Variants of a minibinder against MTH_1463

The target is MTH_1463, an uncharacterized protein from Methanothermobacter thermautotrophicus. The binding site spans an exposed strand, an adjacent helix, and neighbouring strands and loops. All structures here are predicted, and each outcome rests on a computed score for the interface rather than on a measurement.

Target sequence: MEVFVMSTSLGDEVIVMQSRSYSCGPAALATVLRNLGVNCTEAELAELAGTDESGTTMYGLIVAATSKGLRARGVKMELNDLRKNHIVFVKYGDTCHYTVIMSMDERNVTLADPALGRITVKREIFSRIFTGNVLVVERPCD

Starting binder sequence: NPFNQEMVLVSEEELFFRRKAKRAYLYLKEIKEGDEETRKEIKKKLRKFLKTFSEEELKKLIKMFQ

Folding the sequences together gives this model.
């Protein structure tokens, strides 16, 4: 089985795609951990985070990241505070979703999205779905 | 795979449709890969979920999955 194929992206960055309708949290976290040099699967992170058919809590993701040796915290942010590798909580329609900031400029936001892959959306559209809730994951200090 | 990982979305409607379509796709994948019990359970969930799509959205979904 070529499980590795799931972690390849067109832009040389690895985007971990969710394997279940409810696994966007651990997939987003896996993407960020890989960007920080920590090799982890969606499945391992889902177990650590307590992911189930209802999804994943921010607290669960913090526990999972901490278990892998990273520092993690939930923070409320404004749009202009967002940086690459921030895991953001968005809400559209009746669904909630975790996604990952790849880049942002004054007009557009590019996401490493667990559901849709690398997508670029208008900043205006993103601002309407962004809840302000962000999971920041960092390597420990030297 | 209709969920190619690189795209530019110009409308909120298209973003929402694509997210719903991905969920339907994942249900279909579970049905295809699951055992008989899983298949029955997930088909029920998928049927209920498809009721949230408009007729126009269903036409788009069918076209996308061809």
């Amino acid at each position: 089985m070529e499980v590795f194929v799931m972690s390849t992206s067109l832009g040389d960055e690895v985007i971990v795609m969710q394997s279940r309708s409810y696994s966007c949290g651990p997939a987003a976290l896996a993407t960020v951990l890989r960007n920080l040099g920590v090799n982890c699967t969606e499945a391992e992170l889902a177990e650590l985070a307590g992911t189930d058919e209802s999804g994943t809590t921010m607290y669960g993701l913090i526990v999972a990241a901490t278990s892998k040796g990273l520092r993690a915290r939930g923070v409320k942010m404004e749009l202009n505070d967002l940086r690459k590798n921030h895991i953001v909580f968005v809400k559209y329609g009746d669904t909630c979703h975790y996604t990952v900031i790849m880049s942002m400029d004054e007009r557009n936001v590019t996401l490493a999205d667990p559901a849709l892959g690398r997508i670029t959306v208008k900043r205006e559209i993103f601002s309407r779905i962004f809840t302000g809730n962000v999971l920041v994951v960092e390597r420990p200090c030297d | 795979n209709p969920f190619n990982q690189e795209m530019v979305l110009v409308s909120e409607e298209e973003l929402f449709f694509r997210r719903k379509a991905k969920r339907a796709y994942l249900y279909l994948k579970e049905i295809k890969e699951g055992d008989e019990e899983t298949r029955k359970e997930i088909k029920k969930k998928l049927r209920k979920f498809l009721k949230t799509f408009s007729e126009e959205e269903l036409k788009k979904l069918i076209k996308m999955f061809q």

A short strand of the 66-residue binder pairs with the backbone of target Arg118 and Thr120. The binder's first helix runs from target Ile125 past Tyr92 and Ala115 to Arg20, and its second reaches target Glu53. Every mutation is in the binder, and each candidate is compared with the current lead, initially the starting design.

The first candidate changes valine 10 to glutamate and glutamate 12 to tryptophan. Val10 grazes target Lys122 and Ile125, while Glu12 rests on target Ile125 and forms a salt bridge with Arg128. The pair ranks worse and is dropped. Glu10 remains peripheral, and Trp12 lies against target Tyr92, Arg128 and Ile129, while binder Phe16 loses its contact with Ile129. The indole may crowd that neighbour, though the two mutations are not separated here.

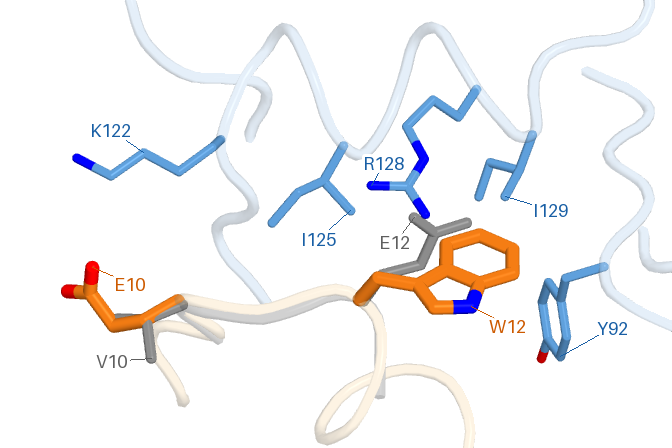
Glutamate 12 to tryptophan and valine 10 to glutamate, with old side chains gray, new ones orange, and target residues, including Tyr92, Lys122 and Arg128, blue. Throughout, dashed lines are the polar contacts of just the one model drawn; only those that persist from model to model count as bonds in the text.

Glutamate 6 to glutamine comes together with lysine 22 to phenylalanine. Glu6 touches target Arg118, and Lys22 hydrogen-bonds to the backbone of target Ala115. The candidate is inferior by the score. Gln6 adds contact with target Leu10, and Phe22 meets target Gln18 and Ala115 but cannot make the hydrogen bond. That loss may contribute, as may the loss of a hydrogen bond between binder Arg19 and target Tyr92.

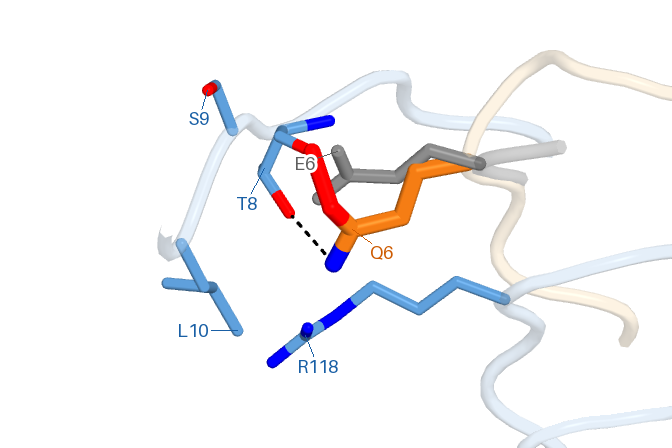
Glutamate 6 to glutamine, beside target Leu10 and Arg118.

Leucine 26 to asparagine alters a side chain that sits against target Gln18 and Arg20. This candidate ranks far worse. Asn26 contacts only target Ser21, suggesting that a polar amide cannot replace leucine's nonpolar packing on this loop.

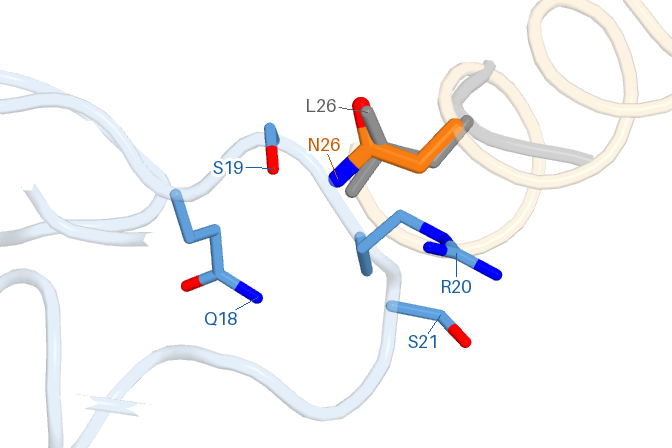
Leucine 26 to asparagine, with target Gln18 through Ser21.

Leucine 9 to aspartate falls in the binder strand, where Leu9 pairs with target Thr120 and touches Val121. The ranking is essentially unchanged, and the current lead stays. Aspartate gives up the Val121 contact but preserves the backbone hydrogen bonding, which may matter more here than the side chain.

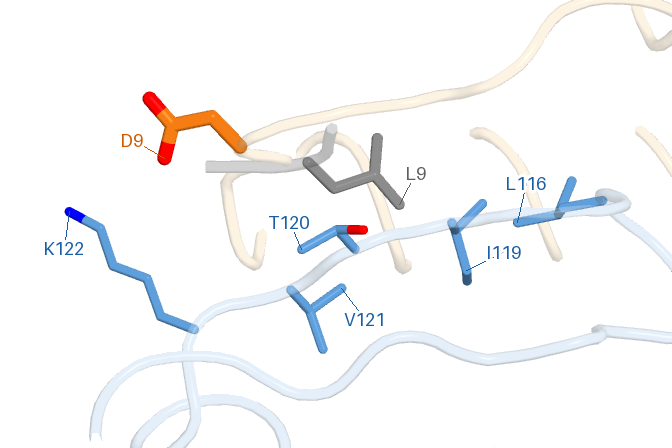
Leucine 9 to aspartate, near target Thr120 and Val121.

The next candidate combines arginine 18 to methionine with lysine 22 to arginine. The original residues contact target Leu116 and Ala115, respectively. Together the mutations are predicted to destabilize the complex. Met18 still touches Leu116, and Arg22 hydrogen-bonds to the target backbone at Gln18 and Ala115. However, binder Leu15 leaves target Val121, and binder Arg19 loses its hydrogen bond to target Tyr92, so losses elsewhere may outweigh the added bond.

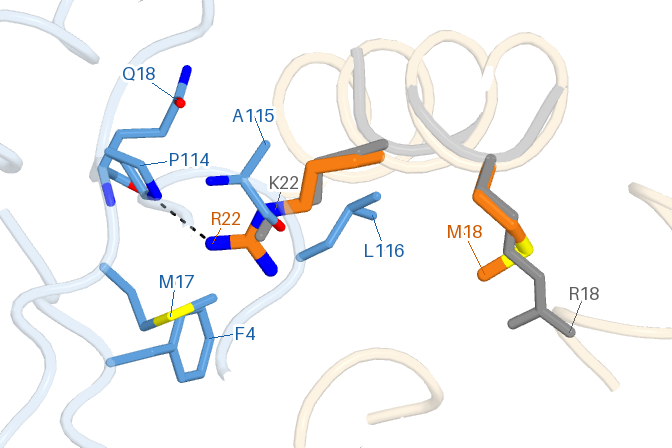
Lysine 22 to arginine and arginine 18 to methionine, with target Gln18, Ala115 and Leu116.

Glutamine 5 to tryptophan enlarges a loop residue that only brushes target Leu116 and Arg118. The result is expected to be a weaker binder. Trp5 hardly reaches Leu116, so its ring apparently finds little to pack against. Binder Tyr27 and Glu30 gain contacts with target Ser21, but the hydrogen bond from binder Arg19 to target Tyr92 disappears.

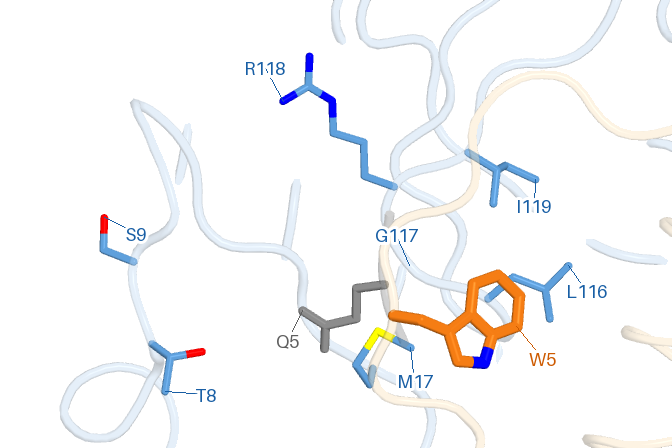
Glutamine 5 to tryptophan, near target Leu116 and Arg118.

Glutamine 5 to valine is paired with leucine 26 to alanine, changing that same loop residue and the leucine on target Gln18 and Arg20. The candidate is far inferior by the score. Its placement on the target is too uncertain for contacts to be read. Removal of the leucine is a plausible cause, given the asparagine result, although a contribution from Val5 cannot be excluded.

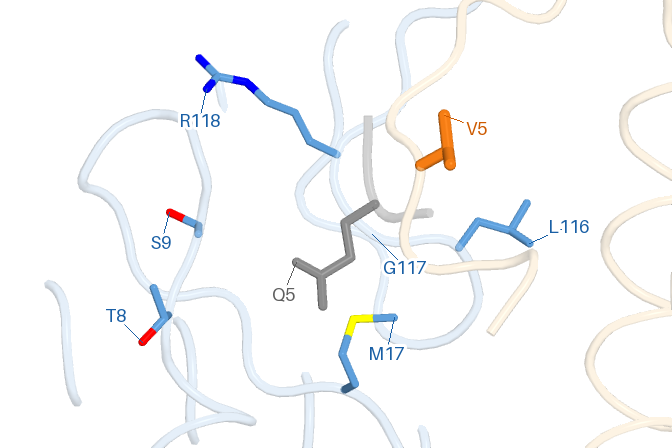
Glutamine 5 to valine, with the variant laid onto the earlier design's pose near target Leu116 and Arg118.

Glutamate 12 to aspartate shortens the acid that meets target Ile125 and Arg128. It ranks level with the current lead and is not adopted. Both the packing and the salt bridge survive, which probably explains the tolerance.

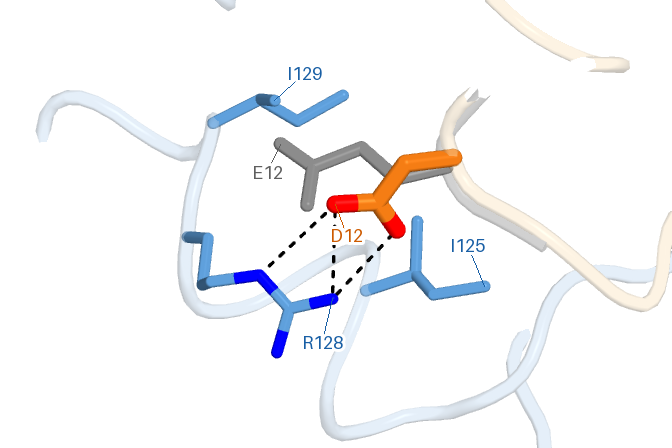
Glutamate 12 to aspartate, with target Ile125, Arg128 and Ile129.

Arginine 23 to lysine exchanges one basic residue for another beside target Ser21. The score hardly moves, so arginine stays. Lysine makes the same contact, suggesting that the guanidinium group is dispensable in this setting.

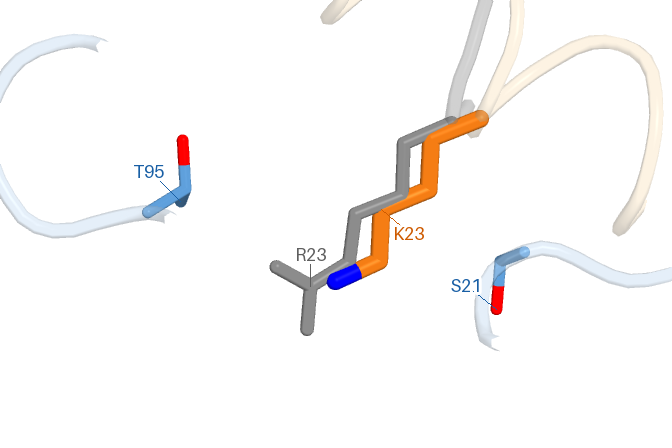
Arginine 23 to lysine, with target Ser21 and Thr95.

Lysine 22 to serine trims the side chain that lies on target Ala115 and hydrogen-bonds to its backbone. This candidate ranks better and becomes the current lead. Ser22 keeps the hydrogen bond, while binder Val10 replaces Met7 against target Ile119. A short donor may satisfy the target backbone without the cost of ordering a long, flexible chain.

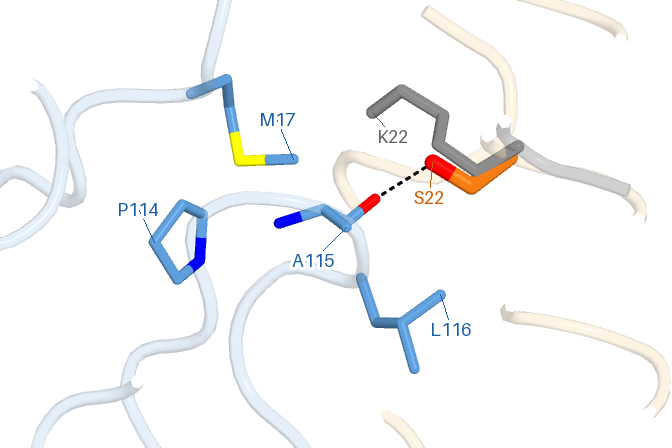
Lysine 22 to serine, beside target Ala115 and Leu116.

Phenylalanine 3 to valine is tested with glutamate 14 to leucine. Phe3 rests on target Leu116, whereas Glu14 has no consistent target partner. The combination is expected to bind more weakly and is set aside. Neither new residue engages the target steadily, and binder Val10 loses target Ile119. The missing aromatic contact is a possible cause, but it is not isolated.

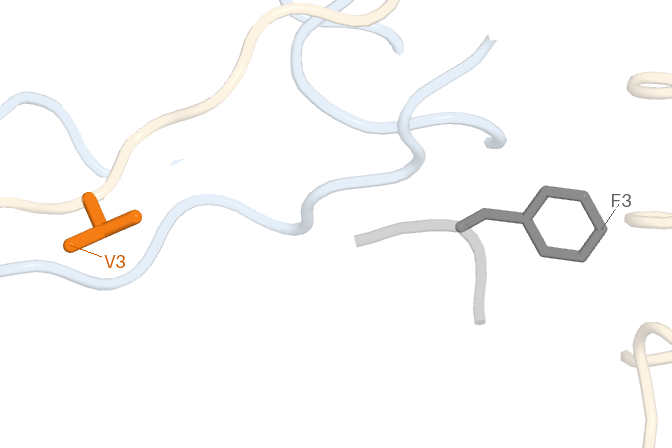
Phenylalanine 3 to valine, with the old binder laid onto the new pose and no target residue close enough to draw.

Valine 10 to glutamate now appears alone. In the current lead, Val10 touches target Ile119 and shares a backbone hydrogen bond with Thr120. The mutation is predicted to stabilize the complex and is carried forward. Glu10 only skims target Lys122 and Ile125, but binder Leu9 gains packing against target Ile119 and Val121. Better seating of the strand, or attraction to Lys122, may be responsible. This also points to Trp12 as the liability in the first candidate, although the backgrounds differ.

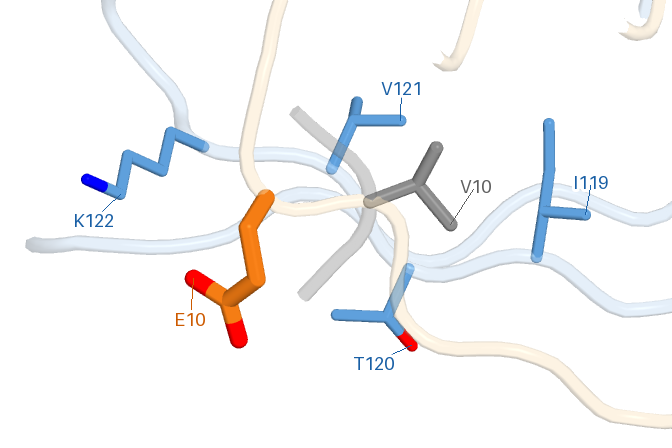
Valine 10 to glutamate, with target Ile119 through Lys122.

Arginine 19 to alanine accompanies alanine 24 to valine. Arg19 now lies against target Tyr92 and His97, and Ala24 makes no lasting target contact. The candidate is superior by the score and takes over as the current lead. Ala19 retains the Tyr92 contact, and Val24 stays off the interface. Binder Asn1 and Phe16 gain target Met17 and Gly93, respectively, while binder Leu9 and Arg18 loosen from target Val121 and Leu116. Less bulk at position 19 may let the helix settle, but either mutation could account for the gain.

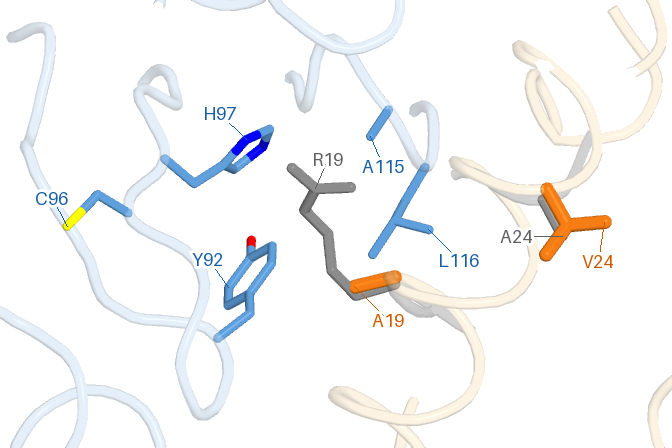
Arginine 19 to alanine and alanine 24 to valine, with target Tyr92 and His97.

Another candidate joins asparagine 4 to leucine with lysine 45 to arginine. Asn4 touches target Met17, and Lys45 forms a salt bridge with target Glu53. It ranks worse. Both interactions persist and Leu4 adds target Leu116, but binder Phe3 loses Leu116 and binder Asn1 loses Met17. The leucine may be displacing its neighbours, although the effect of Arg45 is unresolved.

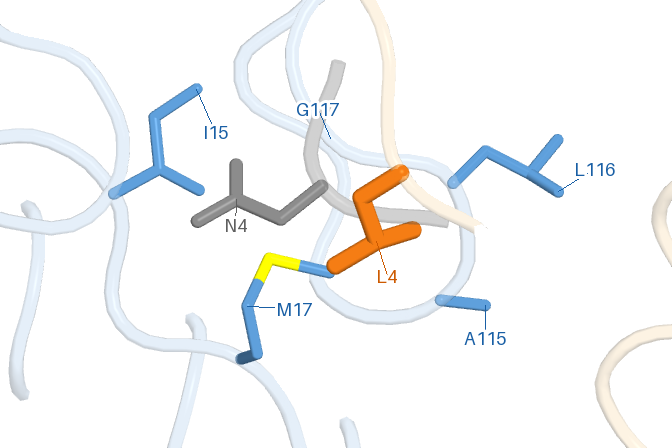
Asparagine 4 to leucine, near target Met17 and Leu116.

Leucine 15 to tryptophan enlarges a residue lodged against target Tyr92 and Val121. Predicted binding is about the same, and leucine is retained. Trp15 reaches target Leu111, Ile119, Val121, Ile125, Phe126 and Ile129, while binder Arg18 regains target Leu116 and binder Phe16 loses target Gly93. The contacts do not explain why this broader packing brings no gain.

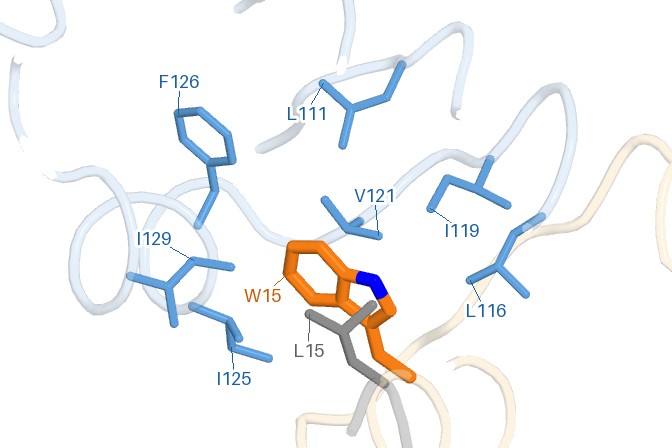
Leucine 15 to tryptophan, among target Leu111, Val121, Phe126 and Ile129.

Arginine 18 to tyrosine is combined with serine 22 to isoleucine. Arg18 makes only glancing contact with target Leu116, and Ser22 touches target Ala115 and bonds to its backbone. The pair is predicted to destabilize the complex. Both new residues pack against Leu116 and the binder strand gains contacts, but binder Asn1, Leu15 and Leu26 each lose some. Ile22 also forfeits the hydrogen bond, a possible cost shared with Phe22.

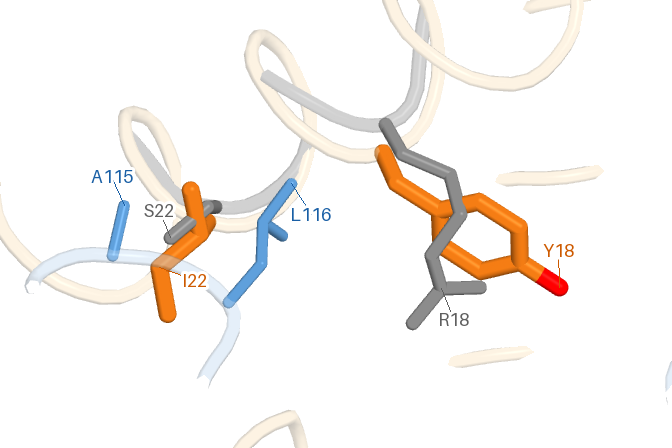
Serine 22 to isoleucine and arginine 18 to tyrosine, with target Ala115 and Leu116.

Glutamate 12 to glutamine neutralizes the residue that rests on target Ile125 and pairs with Arg128. The candidate ranks about equally, leaving the current lead in place. Gln12 hydrogen-bonds to Arg128, so a neutral polar partner appears sufficient.

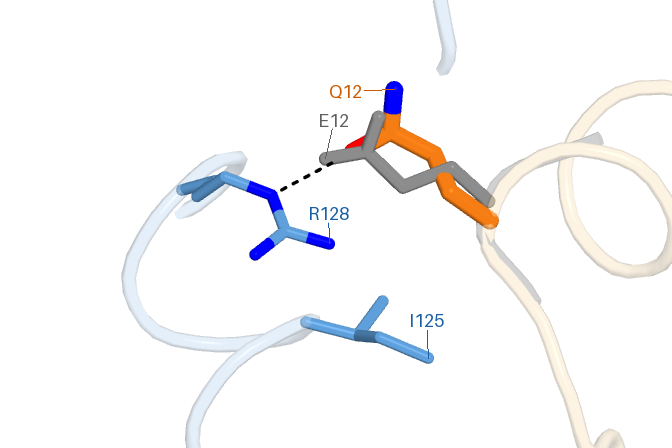
Glutamate 12 to glutamine, with target Ile125 and Arg128.

The best design overall carries valine 10 to glutamate, arginine 19 to alanine, lysine 22 to serine and alanine 24 to valine. It ranks far better than the start, and its interface is confidently predicted, including a salt bridge between binder Glu10 and target Lys122.

Final binder sequence: NPFNQEMVLESEEELFFRAKASRVYLYLKEIKEGDEETRKEIKKKLRKFLKTFSEEELKKLIKMFQ

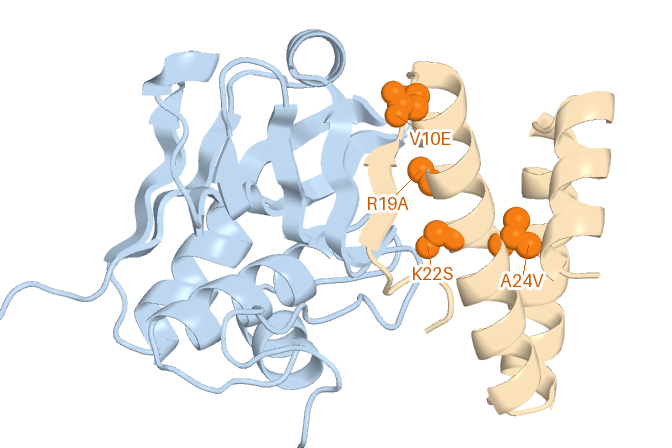
The whole final complex, with the target pale blue, the binder pale orange, and side chains that differ from the start as orange spheres.

For this target, the predictions favor a binder whose strand pairs through positions 7 and 9 with target Arg118 and Thr120, and whose helix supplies nonpolar packing. The clearest side-chain preference is for binder Leu26 on the target loop from Gln18 to Ser21. Binder Leu15 and Phe16 cover the patch around target Tyr92, with no evident benefit from enlarging position 15. Binder Ala19 is favored beside them, though it is tested only together with Val24.

Among the binder's polar positions, the predictions favor a small hydrogen-bond donor at 22 for target Ala115, glutamate at 10 near target Lys122, and an acid or amide at 12 for target Arg128. Binder Glu30 and Lys45 form salt bridges with target Arg20 and Glu53, but their value is not tested separately. The predictions argue against a polar or small residue at 26 and tryptophan at 5. Less certainly, because the evidence comes from paired mutations, they also disfavor bulky replacements at 12 or 22 and the loss of binder Phe3's contact with target Leu116.